Side-chain requirements of a nanobody designed against an AlpA family regulator

A helical tryptophan, with the nanobody's CDR3 loop gathered around it, was the most distinctive residue of the site. It belonged to the target, an AlpA family transcriptional regulator from Gammaproteobacteria, and shared that surface with other aromatic residues and with charges of both signs. All structures and binding effects described here were predicted by computation, and none was measured.

Target sequence: MNHEQKEKYLSDRELASRYEVSRVTPWRWAKKGAFPTPVKLGPNCTRWKLSDVENWEAGKAGVA

Starting nanobody: QVQLVESGGGLVQAGGSLRLSCAASGFTGWILVTGWYRQAPGKQRELVAAIFISGHIKYADFVEGRFTISRGNAKNTVYLQMNSLSVEDTAVYYCATVVITDYEVGGLYWGQGTQVTVSS

Modelled complex:
């Protein structure tokens, strides 16, 4: 049975809280290619897919 | 330079318990993830458990609830409580960590390992 899993999105503020870094940091990391690229969901709404973030974290620990 | 020091290894009888500690120092920024890995003679190094800055935890399937990873009050020390040990758990146990800053994501840094030997 296939279930469509709802994608959850994170803001820069949520990522800043998650990693205890500044709000600009996820943008800076992404621009350098060191973090997942955010997606534009609409005007003035650019967010990160939670699945991309979790895959990135797992890759850093060699568990993905 | 990031320095990781493992401790708590040793000789224990089957069914026994050990608690490993990993103390990190020599860095600026924050620990993104700390993991425990093990390598038995002639085998590949394999993940045992990891704890992420978010508090998310992952265990390898072979742990089967016997081990618990935790983090001290300061984020610089991570523990692995190992219960119900068997001879198959005999290995060198390594901790490893990734450090992040506001500017960079670091690579994976390894400790030198601590021997765990389980006798029957």
């Amino acid at each position: 049975m296939n279930h469509e899993q709802k994608e959850k999105y994170l803001s820069d503020r949520e990522l800043a809280s998650r990693y205890e870094v500044s709000r600009v940091t996820p943008w800076r990391w992404a621009k350098k290619g060191a973090f997942p690229t955010p997606v534009k969901l609409g005007p003035n709404c650019t967010r990160w897919k939670l699945s991309d973030v979790e895959n990135w974290e797992a890759g850093k620990a060699g568990v993905a | 330079q990031v320095q990781l020091v493992e401790s708590g290894g040793g000789l224990v009888q089957a069914g026994g318990s050990l608690r490993l500690s990993c103390a990190a120092s020599g860095f600026t920024g924050w620990i993104l993830v700390t993991g425990w890995y093990r390598q038995a003679p002639g085998k590949q190094r394999e993940l045992v458990a990891a704890i992420f800055i978010s508090g998310h935890i992952k265990y390898a399937d072979f742990v089967e609830g016997r081990f618990t990873i935790s983090r001290g009050n300061a984020k610089n020390t991570v523990y692995l409580q190992m219960n119900s040990l068997s001879v198959e758990d005999t290995a060198v146990y390594y901790c490893a960590t990734v450090v992040i800053t506001d500017y960079e994501v670091g690579g994976l840094y390894w400790g030198q390992g601590t021997q765990v030997t389980v006798s029957s």

Residues were numbered sequentially along each chain, without an antibody numbering scheme. In the starting model, binder Ile100 and Val105 lay against that tryptophan, Trp29, while binder Leu32 met target Tyr19 and Trp56. Each candidate was made from, and compared with, the best design so far, called the working design.

The first candidate combined Val33Ile, Ser54Trp, Lys58Phe and Thr101Trp, and was predicted to bind far worse. Originally, binder Val33 had touched target Ala61, Ser54 had rested on target Arg18, and the Thr101 backbone had hydrogen-bonded to target Trp29, while Lys58 had no lasting contact. The added bulk may have crowded the interface, but no reliable pose emerged to show this.

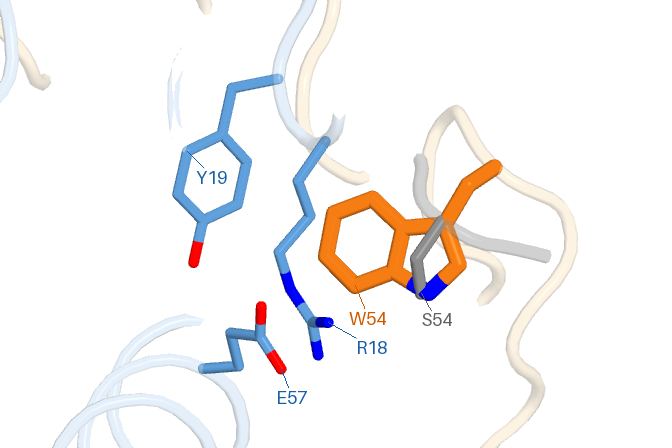
Ser54Trp near target Arg18, Tyr19 and Glu57, with the old side chain in gray, the new one in orange and the target's residues in blue. The close-ups each come from a single predicted structure, whose polar contacts are dashed; a bond that most other predictions lack is treated as absent in the text.

Lys58Ser, Ile100Val, Tyr103Thr and Val105Ile together came out behind in the prediction. Binder Ile100 and Val105 had flanked target Trp29, and Tyr103 had leaned on target Arg28. Reshaping these side chains at once plausibly spoiled the fit of CDR3, although the candidate could not be placed with confidence.

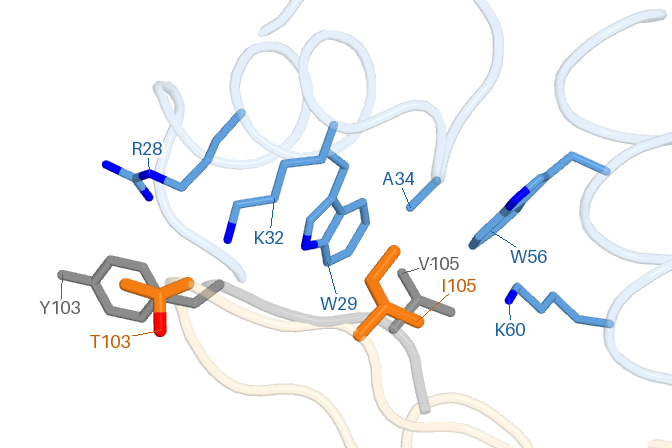
Val105Ile and Tyr103Thr with target Arg28, Trp29, Lys32 and Trp56.

His56Arg, in CDR2, was predicted to improve binding. Where the histidine had made no steady contact, the arginine formed a salt bridge with target Glu57, lay along target Glu54 and hydrogen-bonded to its backbone. Binder Phe52 also gained contact with target Ala58. A long, positive side chain appeared to suit this acidic patch despite the like charge of target Arg18 nearby, and the change entered the working design.

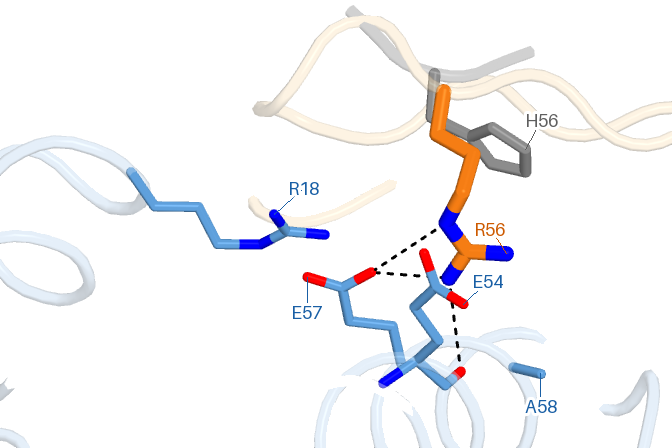
His56Arg among target Arg18, Glu54, Glu57 and Ala58.

Val105Trp was expected to reduce affinity sharply. The valine had nestled among target Trp29, Ala34, Trp56 and Lys60, and its replacement left no dependable pose. An indole ring was probably too large for a space already bordered by the target's own tryptophans.

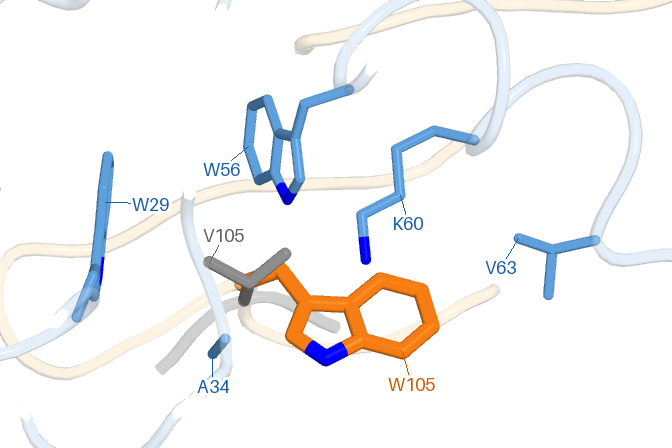
Val105Trp with target Trp29, Ala34, Trp56 and Lys60.

With Trp30Arg, in CDR1, the nanobody was predicted to bind better. The tryptophan had covered target Glu20 and Val21 and hydrogen-bonded to the glutamate. Arginine stayed against Glu20 and formed a salt bridge with it, suggesting that this target loop was better served by a complementary charge than by an aromatic ring. The change was carried forward.

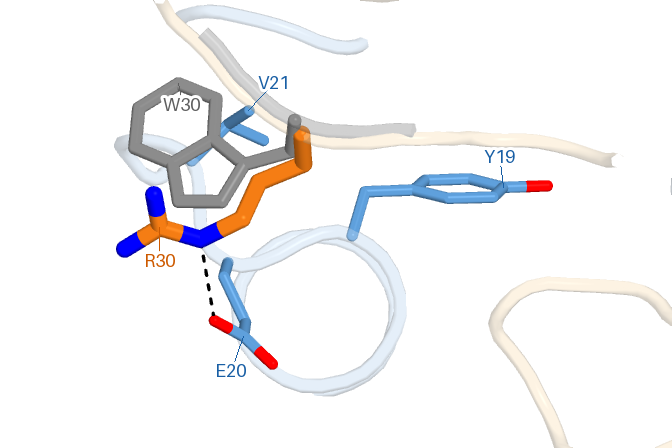
Trp30Arg beside target Tyr19, Glu20 and Val21.

Thr101Ala, in CDR3, was predicted to be deleterious. The backbone hydrogen bond from this position to target Trp29 disappeared, and alanine only grazed target Val21 and Trp29. Although the backbone of binder Asp102 took up a bond to Trp29, binder Tyr103 and Glu104 lost their hydrogen bond and salt bridge to target Lys32. The threonine side chain may therefore have helped to hold the loop in shape.

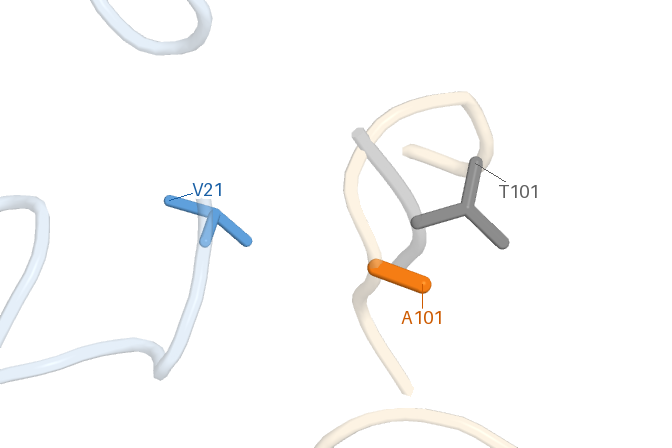
Thr101Ala next to target Val21.

A candidate carrying Lys58Ile, Thr101Ser, Glu104Asp and Gly107Asp came out ahead in the prediction. In CDR3, Asp107 made a salt bridge with target Lys60 where glycine had had no stable partner, and the backbone of binder Gly106 bonded to the same lysine. Ser101 preserved the backbone bond to target Trp29, and Asp104 the salt bridge to target Lys32. Ile58 merely brushed target Ala58, while binder Val33 lost contact with target Ala61. The new charge pair offered a likely explanation, though this comparison could not separate the changes. All four passed into the working design.

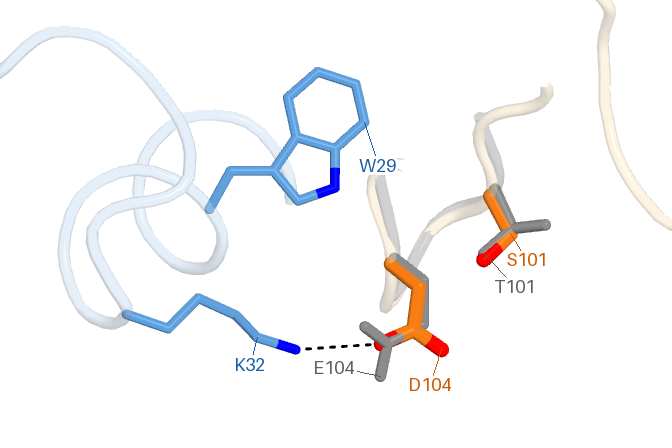
Thr101Ser and Glu104Asp with target Trp29 and Lys32.

The combination of Phe52Val, Ile58Phe, Asp102Ser and Gly106Ala was predicted to impair binding severely. In CDR2, valine scarcely reached target Glu57 and Ala61, which the Phe52 ring had covered, although Phe58 settled against target Ala58. In CDR3, Ser102 exchanged the bonds to target Ser22, Thr25 and Arg28 for a backbone bond to Trp29, and Ala106 lost the bond to target Lys60. The cost may have been spread across both loops.

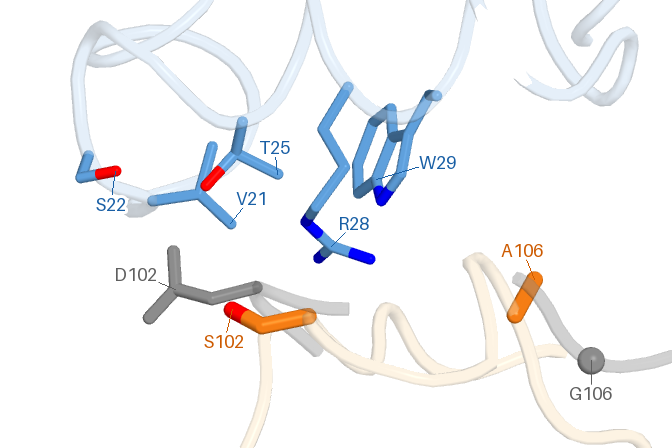
Asp102Ser and Gly106Ala with target Ser22, Thr25, Arg28 and Trp29.

Asp104Tyr was predicted to be neutral and was not retained. The salt bridge with target Lys32 gave way to a glancing contact with target Trp29. That bridge apparently contributed little, as can happen when water competes for surface charges.

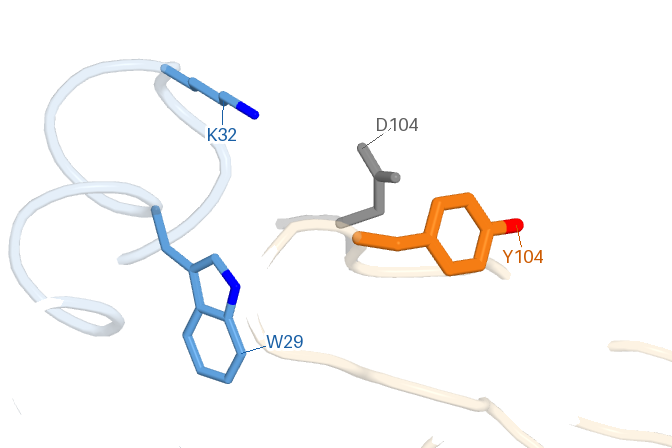
Asp104Tyr beside target Trp29 and Lys32.

The reversion Asp107Gly was predicted to bind worse. It removed both the salt bridge to target Lys60 and the neighbouring backbone bond from binder Gly106. Because it isolated one of the four changes adopted together, it supported a contribution from Asp107 itself, and indicated that the salt bridges of CDR3 were unequal in value.

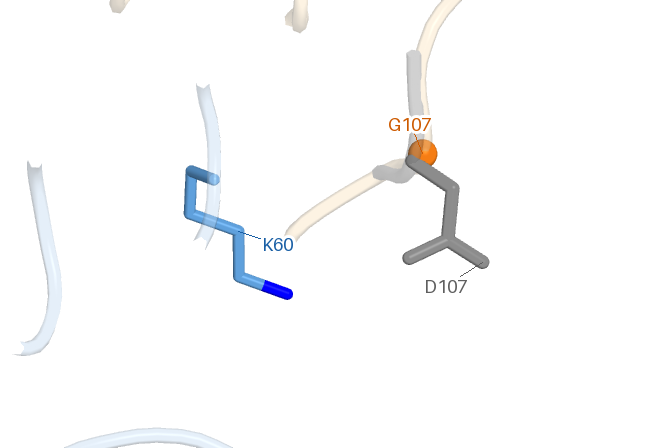
Asp107Gly opposite target Lys60.

Introduced together, Phe52Arg, Arg56His, Ile100Met and Asp104Met came out far behind in the prediction. His56 gave up the contacts with target Glu54 and Glu57, and Arg52 lay against target Ala58 and Ala61, no longer covering Glu57. Met100 extended its packing to target Trp56, but Met104 could not pair with target Lys32. The pose also shifted, and binder Tyr37 lost its hydrogen bond to the backbone of target Ala61. Removing Arg56 probably accounted for part of the decline, given its earlier effect alone.

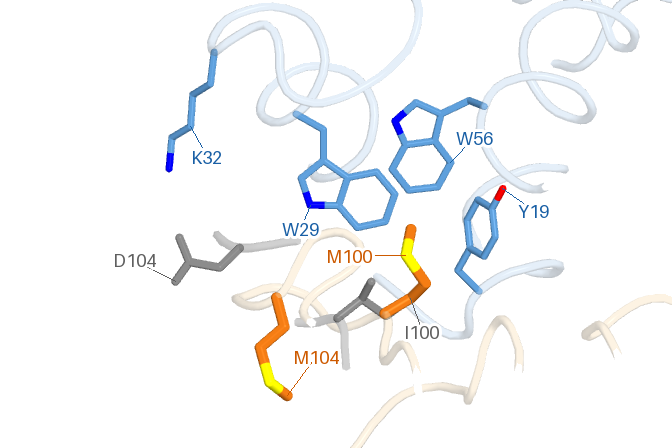
Ile100Met and Asp104Met with target Tyr19, Trp29, Lys32 and Trp56.

Ile53Leu, in CDR2, left predicted binding about the same. Leucine rested on target Tyr19 and Glu20 as isoleucine had, so the position seemed indifferent to where the aliphatic chain branched. The working design kept isoleucine.

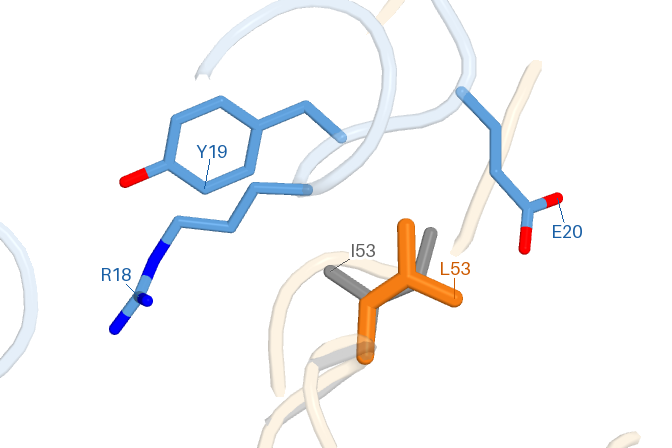
Ile53Leu alongside target Arg18, Tyr19 and Glu20.

Asp102Met was expected to leave affinity essentially unchanged. Methionine forfeited the hydrogen bonds to target Thr25 and the backbone of target Ser22, but kept its own backbone bond to target Arg28. The aspartate's bonds may have barely repaid the cost of stripping water from a carboxylate. The change was not adopted.

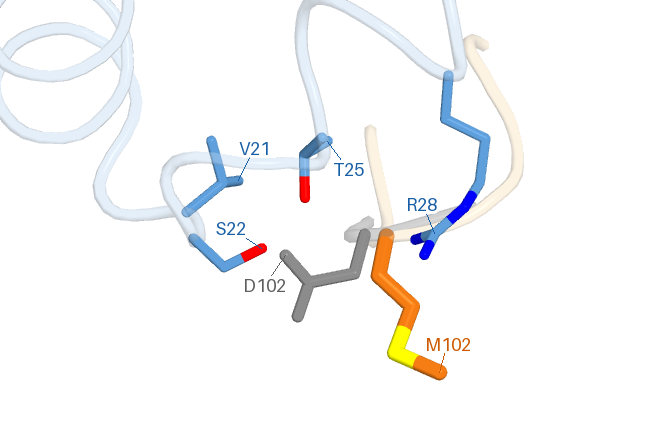
Asp102Met near target Val21, Ser22, Thr25 and Arg28.

A candidate with Ile57Thr, Ile58Thr, Tyr103Gly and Leu108Arg was predicted to bind much worse. Binder position 57 remained without a steady contact, while Thr58 met target Val63 and Arg108 met target Ala61. Gly103, however, lost both the packing against target Arg28 and the backbone bond to target Lys32. Replacing a ring with flexible glycine could have loosened CDR3, though that change was not tested alone.

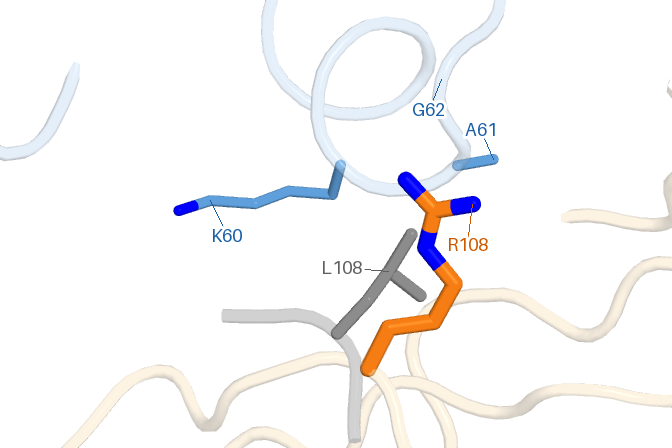
Leu108Arg with target Lys60, Ala61 and Gly62.

Leu32Tyr, in CDR1, was predicted to be strongly deleterious. Tyrosine kept the leucine's contacts with target Tyr19, Trp56 and Lys60 and added Glu57. Yet binder Val98 parted from target Lys60, Ser101 lost its bond to target Trp29, and Val105 left target Ala34. The larger ring seemed to gain its extra contact by displacing CDR3.

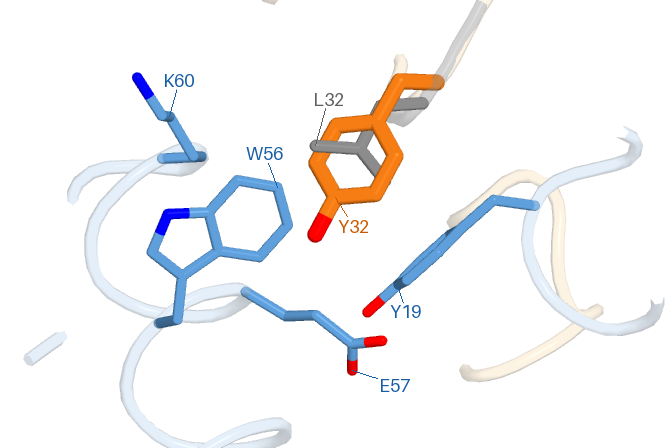
Leu32Tyr among target Tyr19, Trp56, Glu57 and Lys60.

Tyr103Phe came out level in the prediction. Phenylalanine maintained the packing against target Arg28 and the backbone bond to target Lys32, implying that the hydroxyl was dispensable. Tyrosine stayed in the working design.

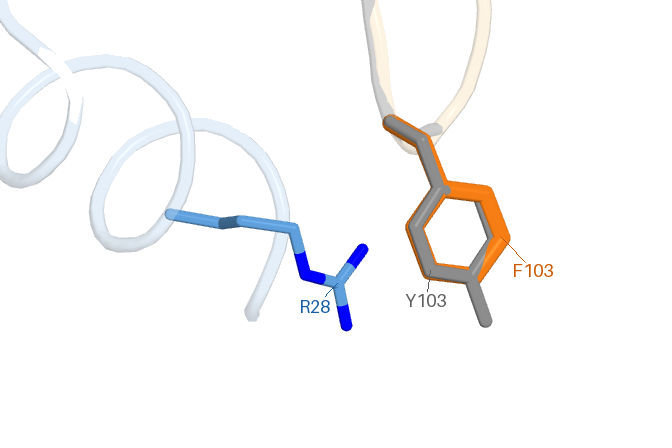
Tyr103Phe beside target Arg28.

Asp107Glu was predicted to be neutral and was not taken forward. The salt bridge with target Lys60 survived the longer side chain. Set beside the glycine variant, this suggested that the negative charge mattered more than its exact reach.

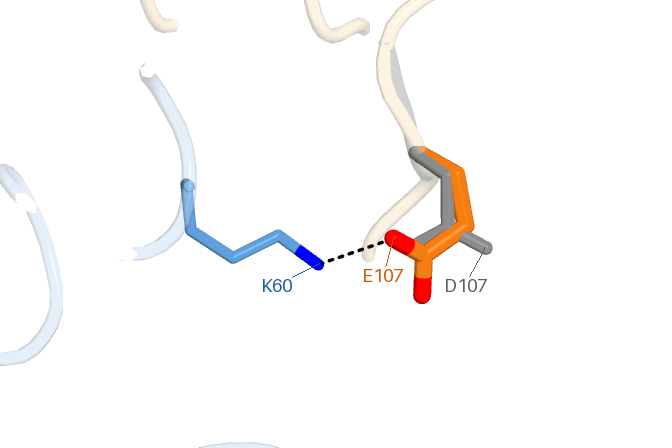
Asp107Glu opposite target Lys60.

The best design overall thus carried Trp30Arg, His56Arg, Lys58Ile, Thr101Ser, Glu104Asp and Gly107Asp. It was predicted to bind far better than the starting nanobody, and its interface was modelled with confidence.

Final nanobody: QVQLVESGGGLVQAGGSLRLSCAASGFTGRILVTGWYRQAPGKQRELVAAIFISGRIIYADFVEGRFTISRGNAKNTVYLQMNSLSVEDTAVYYCATVVISDYDVGDLYWGQGTQVTVSS

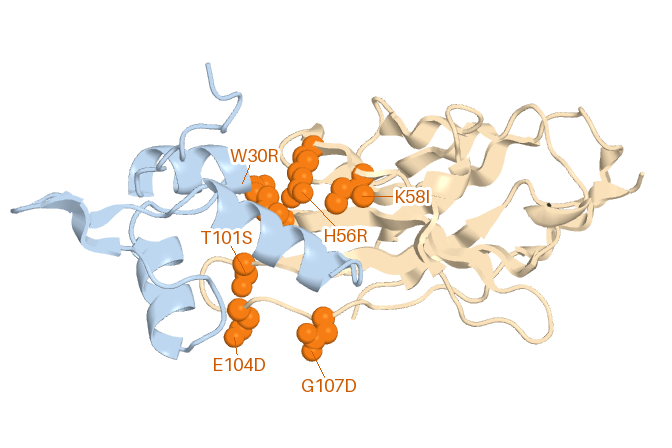
The whole final complex, with the target in pale blue, the binder in pale orange and the side chains that differ from the start as orange spheres.

Taken together, the predictions favored a binder with compact aliphatic side chains on the target's aromatic centre and complementary charges around it. Binder Leu32, Ile100 and Val105 covered target Tyr19, Trp29 and Trp56, with either isoleucine or leucine serving at position 53. The best-supported charges were arginine at 30 for target Glu20, arginine at 56 for target Glu54 and Glu57, and aspartate or glutamate at 107 for target Lys60. A small hydroxyl-bearing residue appeared to suit binder position 101. Aromatic rings seemed preferable at 52 and 103, although they were removed only alongside other changes, whereas 102 and 104 each tolerated the loss of their charge.

The predictions argued against large aromatic residues at binder positions 32 and 105, alanine at 101, and giving up the charge pairs at 30, 56 and 107. Above all, they favored preserving the close fit of CDR3 around target Trp29 while pairing the charges at the rim of the site.